Editing a minibinder against YjgF

The starting design is a 75-residue minibinder that lays one of its strands alongside a strand of its target, the translation initiation inhibitor YjgF from Acetobacter. Every structure and binding outcome described here is computed rather than measured.

Target sequence: MHFLNMVNPAQSQYGAHSSGIGRVEHVSGGLRLTGLRSGAPEGQSMAEQCQEALDHGLAALRAQGLSLSDVTRVVYLIANAAEFHTCAPILRHMFSSIAPSVTLIWVKALPAPHADIEFEFCIEADEQAD

Starting design: MYEVSFRHNDETFEFWLYDKDKNREYELKFEPGFELFDEAEEDIRDVMDFLGIKDPELIEELIEELRESDFFKEV

Structure prediction before any mutation:
Amino acid sequence: MHFLNMVNPAQSQYGAHSSGIGRVEHVSGGLRLTGLRSGAPEGQSMAEQCQEALDHGLAALRAQGLSLSDVTRVVYLIANAAEFHTCAPILRHMFSSIAPSVTLIWVKALPAPHADIEFEFCIEADEQAD
Amino acid sequence: MYEVSFRHNDETFEFWLYDKDKNREYELKFEPGFELFDEAEEDIRDVMDFLGIKDPELIEELIEELRESDFFKEV
Repeated sequence: MHFLNMVNPAQSQYGAHSSGIGRVEHVSGGLRLTGLRSGAPEGQSMAEQCQEALDHGLAALRAQGLSLSDVTRVVYLIANAAEFHTCAPILRHMFSSIAPSVTLIWVKALPAPHADIEFEFCIEADEQAD
Repeated sequence: MYEVSFRHNDETFEFWLYDKDKNREYELKFEPGFELFDEAEEDIRDVMDFLGIKDPELIEELIEELRESDFFKEV
């Protein structure tokens, strides 16, 4: 599923967040909201980027008619380990009432210049059927 | 209470944890090129804290496995 231009590109753009700030990927039984990051990371602290990235994630969920309670896994891509601790209050607040599975990946750099952090929200219904 | 697994070499480090009580999976991964052990240790401790994982023996096992791995051996 790496060729987004080959499969119903017009459909994948409806209800999507702004281009360049994440993508909606339809998977078997669910969705992946990827590329959730600050739109203007240069000059922002990692905590500011984190909050904006999560705000973009919330907006993307809403555009799909979903909320945080539908998210089954959150993926963290962390390019600034030195400052990541400053994100903890934001993360604790955002996820205090839900318990998604978590994947954290520390990377040397993200593709977007100055990007310190990026998220994916995954909505997968297979484990929740029970 | 947990199922735990480590998988690492000189290029990657992966840690997997399943909390049976919460039916919740945690995966921590360091990709090639990441070199900053002291920062990794601090982040792991912070992550375990905000995720509510309060088993000190597990946390220290993870940190020691990370410290002695071929991935971070020269730190």

The binder's third strand runs from Arg24 to Glu31 at the interface, forming backbone hydrogen bonds with the target's Val102, Leu104 and Trp106. The following loop sets Phe34 against the target's Ala81 and Trp106. From the binder's first helix, Asp43 and Val47 meet the target's Phe84 and Trp106, while Asp49 and Phe50 reach its Arg92 and Leu91, respectively.

Each step makes edits to the best binder so far, called the parent, and is judged against it.

Step 1 makes the edits Glu27His and Lys29Val in the third strand, and they are predicted to be detrimental to binding. Both positions keep their backbone pairing, but His27 lacks the glutamate's hydrogen bond to the target's Thr103, and the binder's Phe34 leaves the target's Ala81. Either edit could be responsible, and the parent stays.

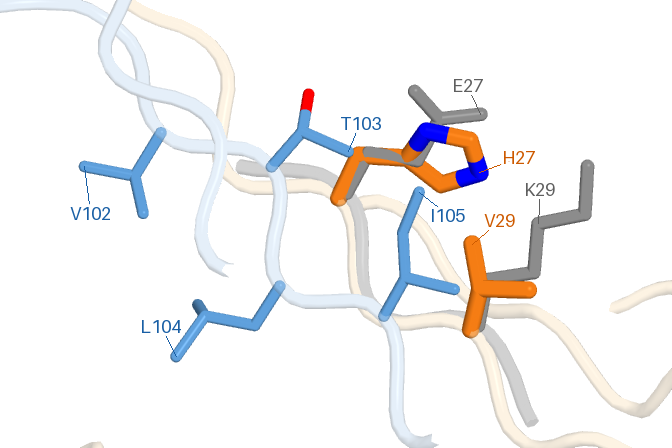
Glu27His and Lys29Val, with old side chains in gray, new ones in orange, and the target's Val102, Thr103, Leu104 and Ile105 in blue. Throughout, dashed lines are the polar contacts of just the one model drawn; the text follows the consensus of the predictions, so the two can differ.

In step 2, with Asp49Tyr and Leu51Phe in the first helix, predicted binding worsens. Leu51 only grazes the target's Val102, whereas phenylalanine settles among Tyr76, Phe84, Val102 and Leu104. Tyr49, however, gives up a salt bridge to the target's Arg92 and finds no lasting replacement, which may outweigh the added packing.

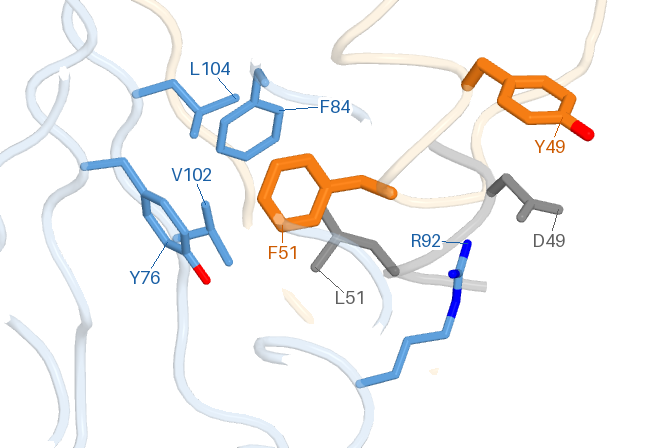
Leu51Phe and Asp49Tyr with the target's Tyr76, Phe84, Arg92, Val102 and Leu104.

With the strand edits Glu27Gln and Glu31Ser in place for step 3, the binder is expected to underperform the parent. Gln27 preserves the glutamate's contacts. Ser31 adds a hydrogen bond to the backbone of the target's Trp106 but no longer lies against Ile105 and Val107, so lost packing is a plausible cost.

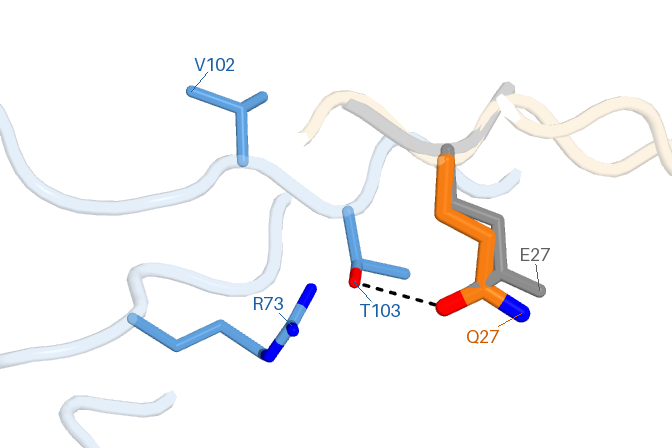
Glu27Gln beside the target's Arg73, Val102 and Thr103.

In step 4, Phe30Glu in the strand and Pro32Ile in the loop are predicted to make the binder far inferior to the parent. The variant cannot be placed reliably on the target, so its contacts are unknown. In the parent, Phe30 rests on the target's Trp106, and a charged carboxylate is probably a poor substitute for that ring.

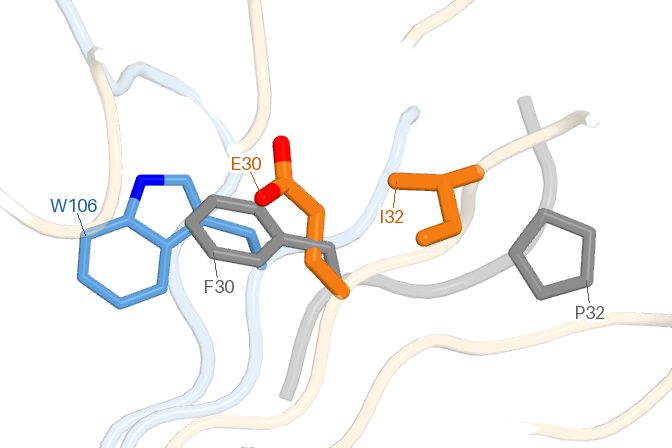
Phe30Glu and Pro32Ile with the target's Trp106.

Step 5 pairs Glu25Gln in the strand with Phe50Glu in the helix, which decreases binding according to the structural model. Position 25 trades its salt bridge to the target's Arg73 for a hydrogen bond. Glu50 exchanges the target's Leu91 for Ala88 and takes over the Arg92 salt bridge from the binder's Asp49. The helix thus seems to sacrifice an aromatic contact merely to relocate a charge pair.

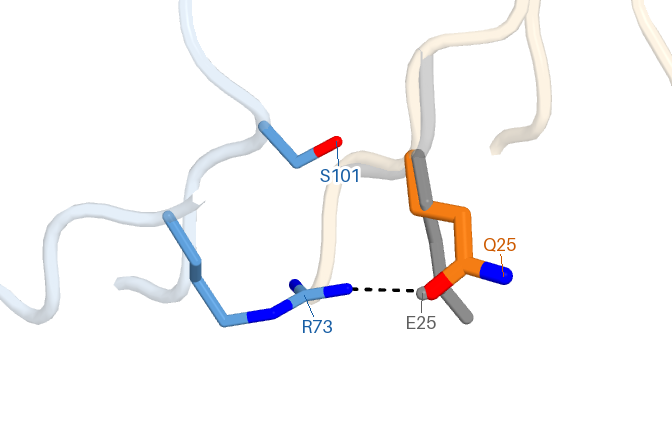
Glu25Gln near the target's Arg73 and Ser101.

Against the parent, the step 6 variant, Glu27His with Phe34Val, wins on predicted affinity. In the loop, the smaller Val34 leaves the target's Ala81, keeps Trp106 and gains Val107 and Lys108. Its neighbor Glu35 now contacts the target's Ala81 and hydrogen-bonds to Trp106. His27 behaves as in step 1, making the loop the likelier source of the gain. Both edits carry forward.

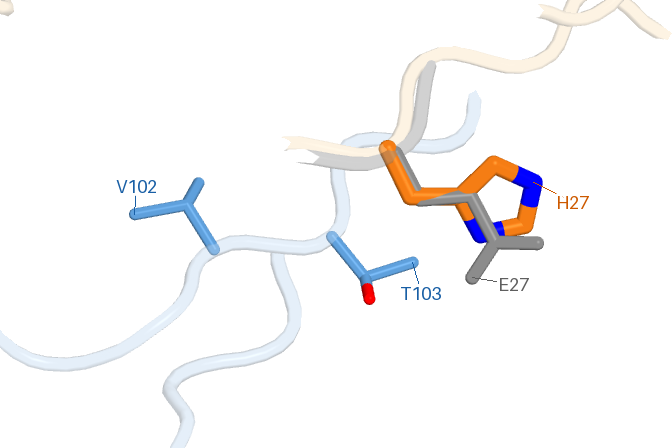
Glu27His beside the target's Val102 and Thr103.

Applied to this new parent in step 7, the strand edits Arg24Val and Phe30Lys are predicted to harm binding. Val24 still touches the target's Ala99 and Pro100 but cannot supply arginine's hydrogen bond to the Pro100 backbone. Lys30 hardly reaches the target's Trp106, and the binder's Glu35 and Asp43 also lose contacts there, suggesting a looser fit around the tryptophan.

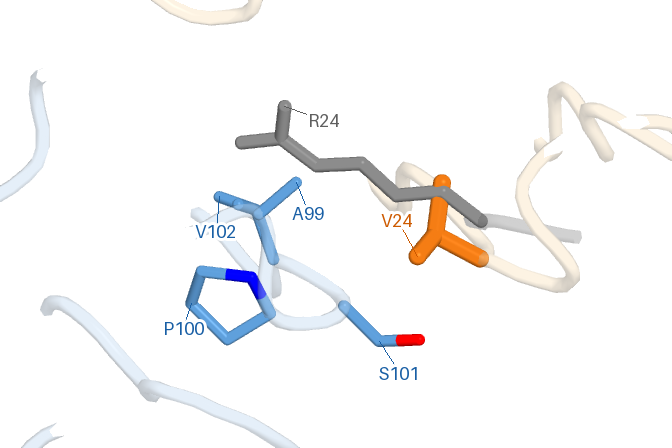
Arg24Val with the target's Ala99, Pro100, Ser101 and Val102.

With Glu31Val and Leu51Ala in step 8, computed binding worsens sharply. At the strand's end, Val31 loses both the backbone hydrogen bond to the target's Trp106 and the contact with Val107. In the helix, Ala51 falls short of the target's Val102. Loosening strand and helix together may account for the size of the drop.

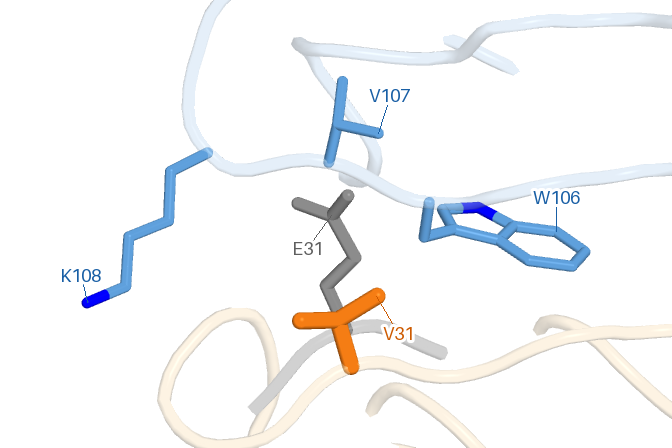
Glu31Val near the target's Trp106, Val107 and Lys108.

Carrying Arg24Asn and Glu31Asp in step 9, the binder is predicted to fall far behind the parent. Both ends of the strand get shorter side chains. Asn24 only skims the target's Pro100 and Ser101, and Asp31 holds no stable contact. Between them, Leu28 and Phe30 lose the target's Leu104 and Trp106, respectively, as though the strand were peeling away.

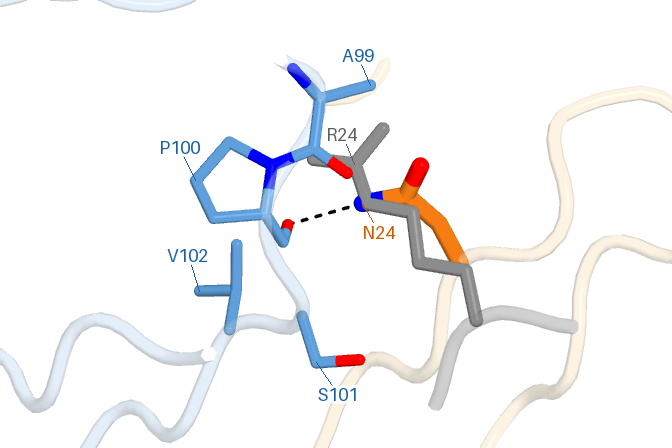
Arg24Asn with the target's Ala99, Pro100, Ser101 and Val102.

Step 10 combines Glu25Asp, Phe30Leu and Pro32Ala, leaving the binder inferior to the parent in predicted binding. The edited positions explain little, since Asp25 keeps the salt bridge to the target's Arg73, Leu30 still meets its Trp106, and Ala32 remains peripheral. The cost may lie in the loop, where Val34 and Glu35 lose contacts gained in step 6.

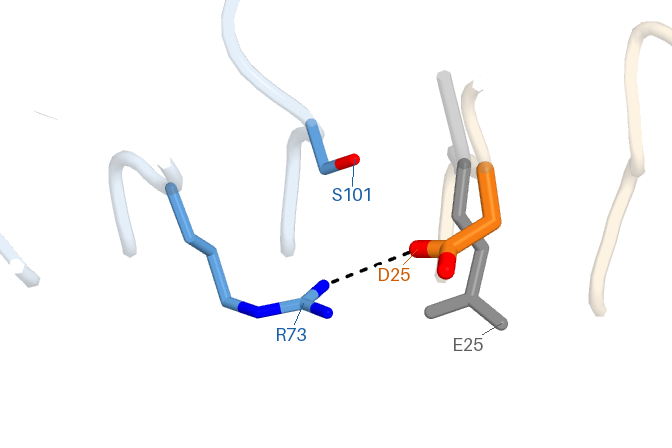
Glu25Asp beside the target's Arg73 and Ser101.

According to the structural model, the step 11 strand edits Glu25Ser and Lys29Arg leave binding about the same. Ser25 replaces the salt bridge with hydrogen bonds to the target's Arg73 and Ser101, which may compensate. Arg29 lies along the target's Ile105 just as lysine does. The parent is retained.

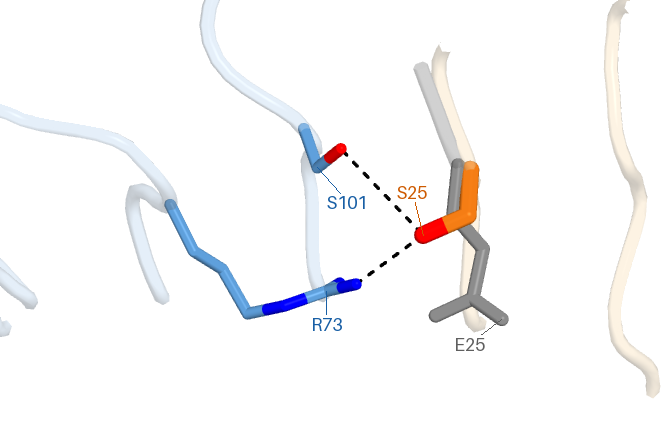
Glu25Ser with the target's Arg73 and Ser101.

In step 12, the variant with Glu35Met in the loop and Val47Leu in the helix loses on predicted affinity. Met35 keeps neither of the glutamate's target partners, Ala81 and Trp106. Leu47, though larger than valine, loses the target's Leu104 and only brushes Trp106. Extra hydrophobic bulk seems of little use unless it lands on the target.

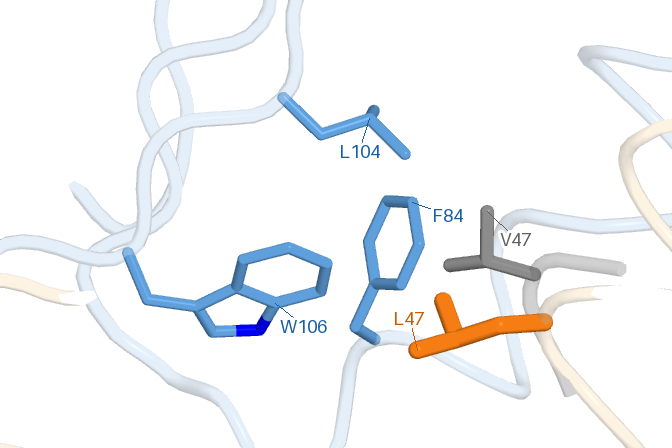
Val47Leu near the target's Phe84, Leu104 and Trp106.

Step 13 brings Glu35Leu to the loop and Asp43Met to the helix, a pair predicted to benefit binding. Both acids give up hydrogen bonds to the target's Trp106. Leu35 now leans on that ring, and Met43 spans it and the target's Ala81. Nonpolar cover plausibly suits this patch because burying carboxylates means stripping away their water. Both edits join the parent.

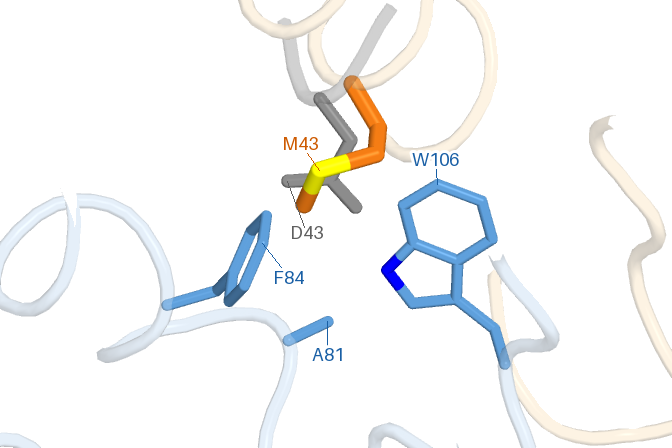
Asp43Met with the target's Ala81, Phe84 and Trp106.

With Val34Ala, Asp46Gln and Leu51Phe in step 14, modelled binding improves. In the loop, Ala34 keeps the target's Trp106 and Val107 while releasing Lys108. In the helix, two previously disengaged positions reach the target, Gln46 glancing off His85 and Phe51 resting on Val102. No edit can be credited alone, though the result suggests that Leu51Phe is not the main problem in step 2. All three carry forward.

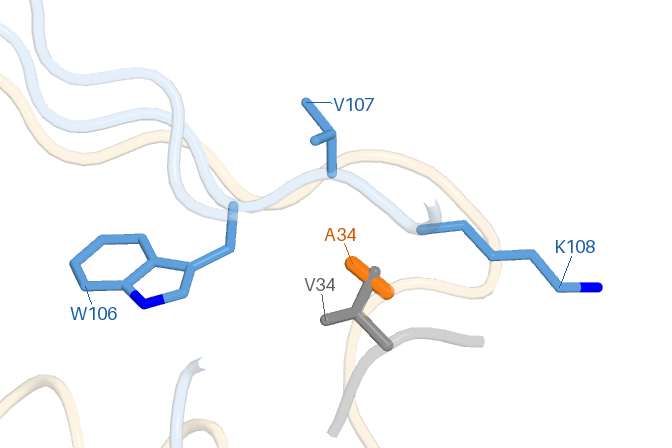
Val34Ala beside the target's Trp106, Val107 and Lys108.

With Arg24Lys, Leu35Phe and Met43Gln in place for step 15, the binder is expected to trail the parent. Lys24 loses the hydrogen bond to the target's Pro100 backbone. Yet Phe35 adds contact with the target's Ala81, and Gln43 hydrogen-bonds to that residue's backbone and to Trp106. The contacts alone do not explain the decline.

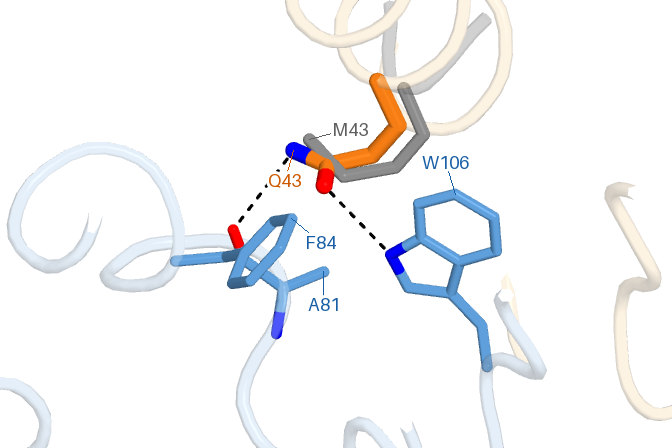
Met43Gln with the target's Ala81, Phe84 and Trp106.

In step 16, Arg24Lys, Phe30Tyr and Pro32Gln make the binder much inferior to the parent in computed binding. Lys24 bonds to the backbone of the target's Ala99 instead of Pro100, and Tyr30 stays on its Trp106. Gln32 engages the target's Val107 and Lys108, but the binder's Ala34 loses its hold and His27 drops a hydrogen bond that this parent makes to the target's Thr103. The new contacts may come at the expense of a better arrangement.

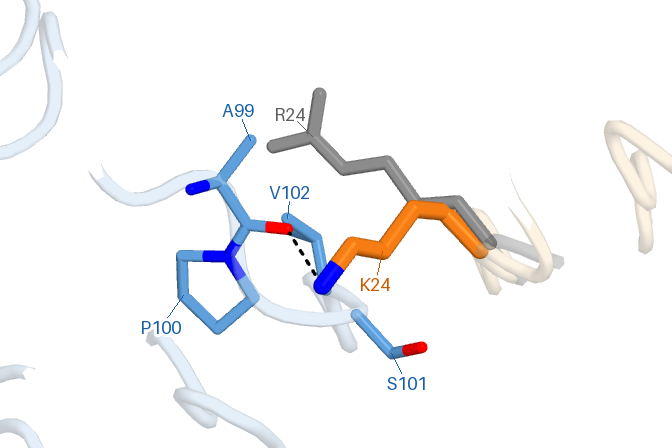
Arg24Lys near the target's Ala99, Pro100, Ser101 and Val102.

The strand edits of step 17, Arg24Leu and His27Lys, decrease binding in the model. Backbone pairing survives, and both side chains still touch the target. Missing are the hydrogen bonds to the target's Pro100 backbone and Thr103, which suggests that polar contacts help secure this stretch.

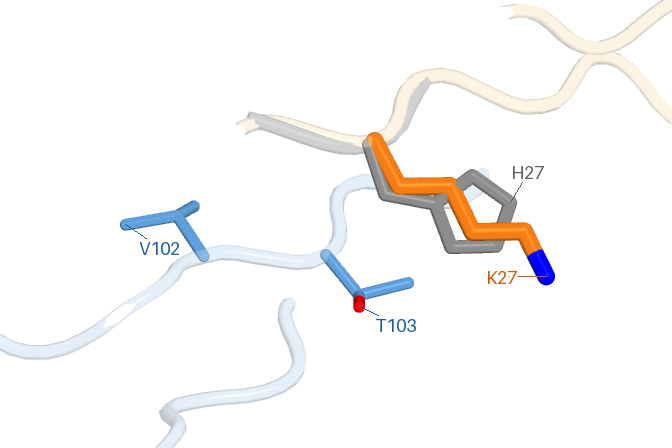
His27Lys beside the target's Val102 and Thr103.

Against the parent, the step 18 variant, Ala34Lys with Gln46Glu, loses heavily on predicted affinity. Glu46 makes fuller contact with the target's His85, but Lys34 abandons the target's Trp106 and Val107, and the binder's Tyr26 comes off Val102. A long, charged side chain probably cannot sit where alanine tucks the loop against the target.

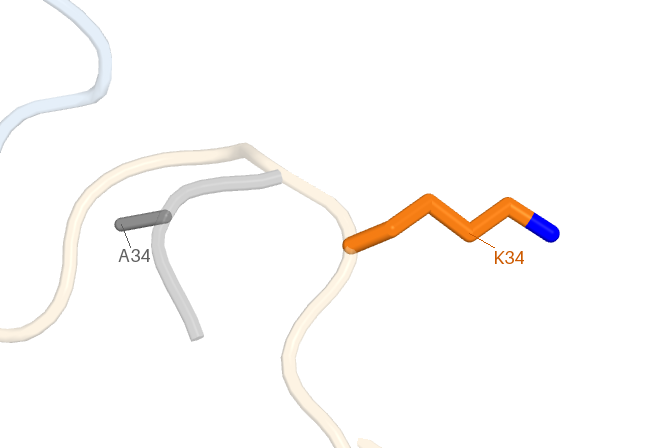
Ala34Lys, with the old binder laid onto the new pose and no target residue near enough to be drawn.

In step 19, Glu31Asp in the strand and Phe50Tyr in the helix are predicted to be roughly neutral for binding. Asp31 loses the target's Ile105 but keeps Val107 and the backbone pairing. Tyr50 preserves the ring's contacts with the target's Ala88, Leu91 and Arg92 and adds a hydrogen bond to the Arg92 backbone. Loss and gain may cancel, and the parent stays.

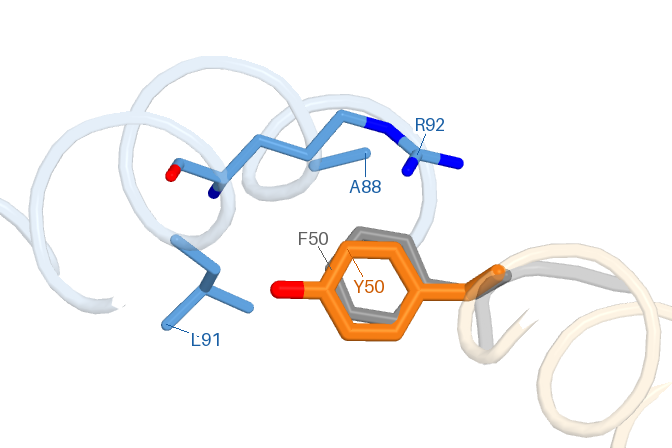
Phe50Tyr with the target's Ala88, Leu91 and Arg92.

The best design overall comes from step 14. It differs from the start by Glu27His, Phe34Ala, Glu35Leu, Asp43Met, Asp46Gln and Leu51Phe, and it is predicted to bind far better, with a confidently modelled interface.

Final design: MYEVSFRHNDETFEFWLYDKDKNREYHLKFEPGALLFDEAEEMIRQVMDFFGIKDPELIEELIEELRESDFFKEV

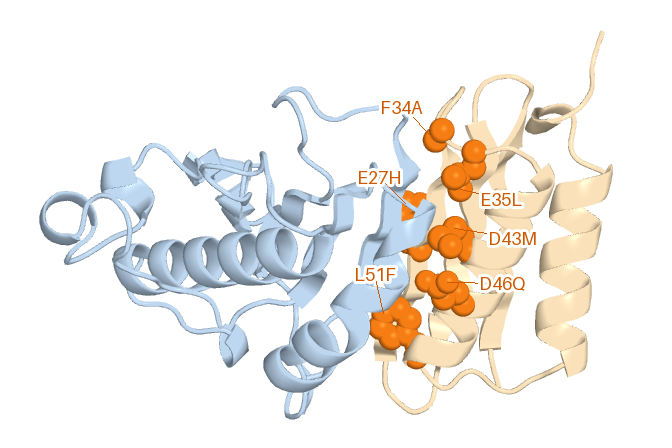
The whole final complex, with the target in pale blue, the binder in pale orange, and side chains that differ from the start as orange spheres.

The predictions favor a binder that pairs a strand with the target's Val102, Leu104 and Trp106, through the backbone of binder positions 25, 27, 29 and 31, and surrounds that tryptophan with nonpolar side chains. Here the cover comes from the binder's Leu28, Phe30, Ala34, Leu35, Met43 and Val47, with a small residue such as alanine or valine preferred at 34. Along the helix, aromatic rings at 50 and 51 meet the target's Leu91 and Val102.

On the polar side, the predictions favor keeping the binder's Arg24, which reaches the target's Pro100 backbone, and they accommodate His27 against the target's Thr103. They tolerate serine at binder position 25 alongside arginine at 29, and aspartate at 31 alongside tyrosine at 50.

They disfavor replacing the binder's Arg24 or Phe30, putting lysine at 34, and any combination that lifts the ends of the strand off the target. Because the edits always come in groups, each single-position preference is an inference, best supported at 24 and 30, where every design carrying a replacement is predicted to bind less well than its parent.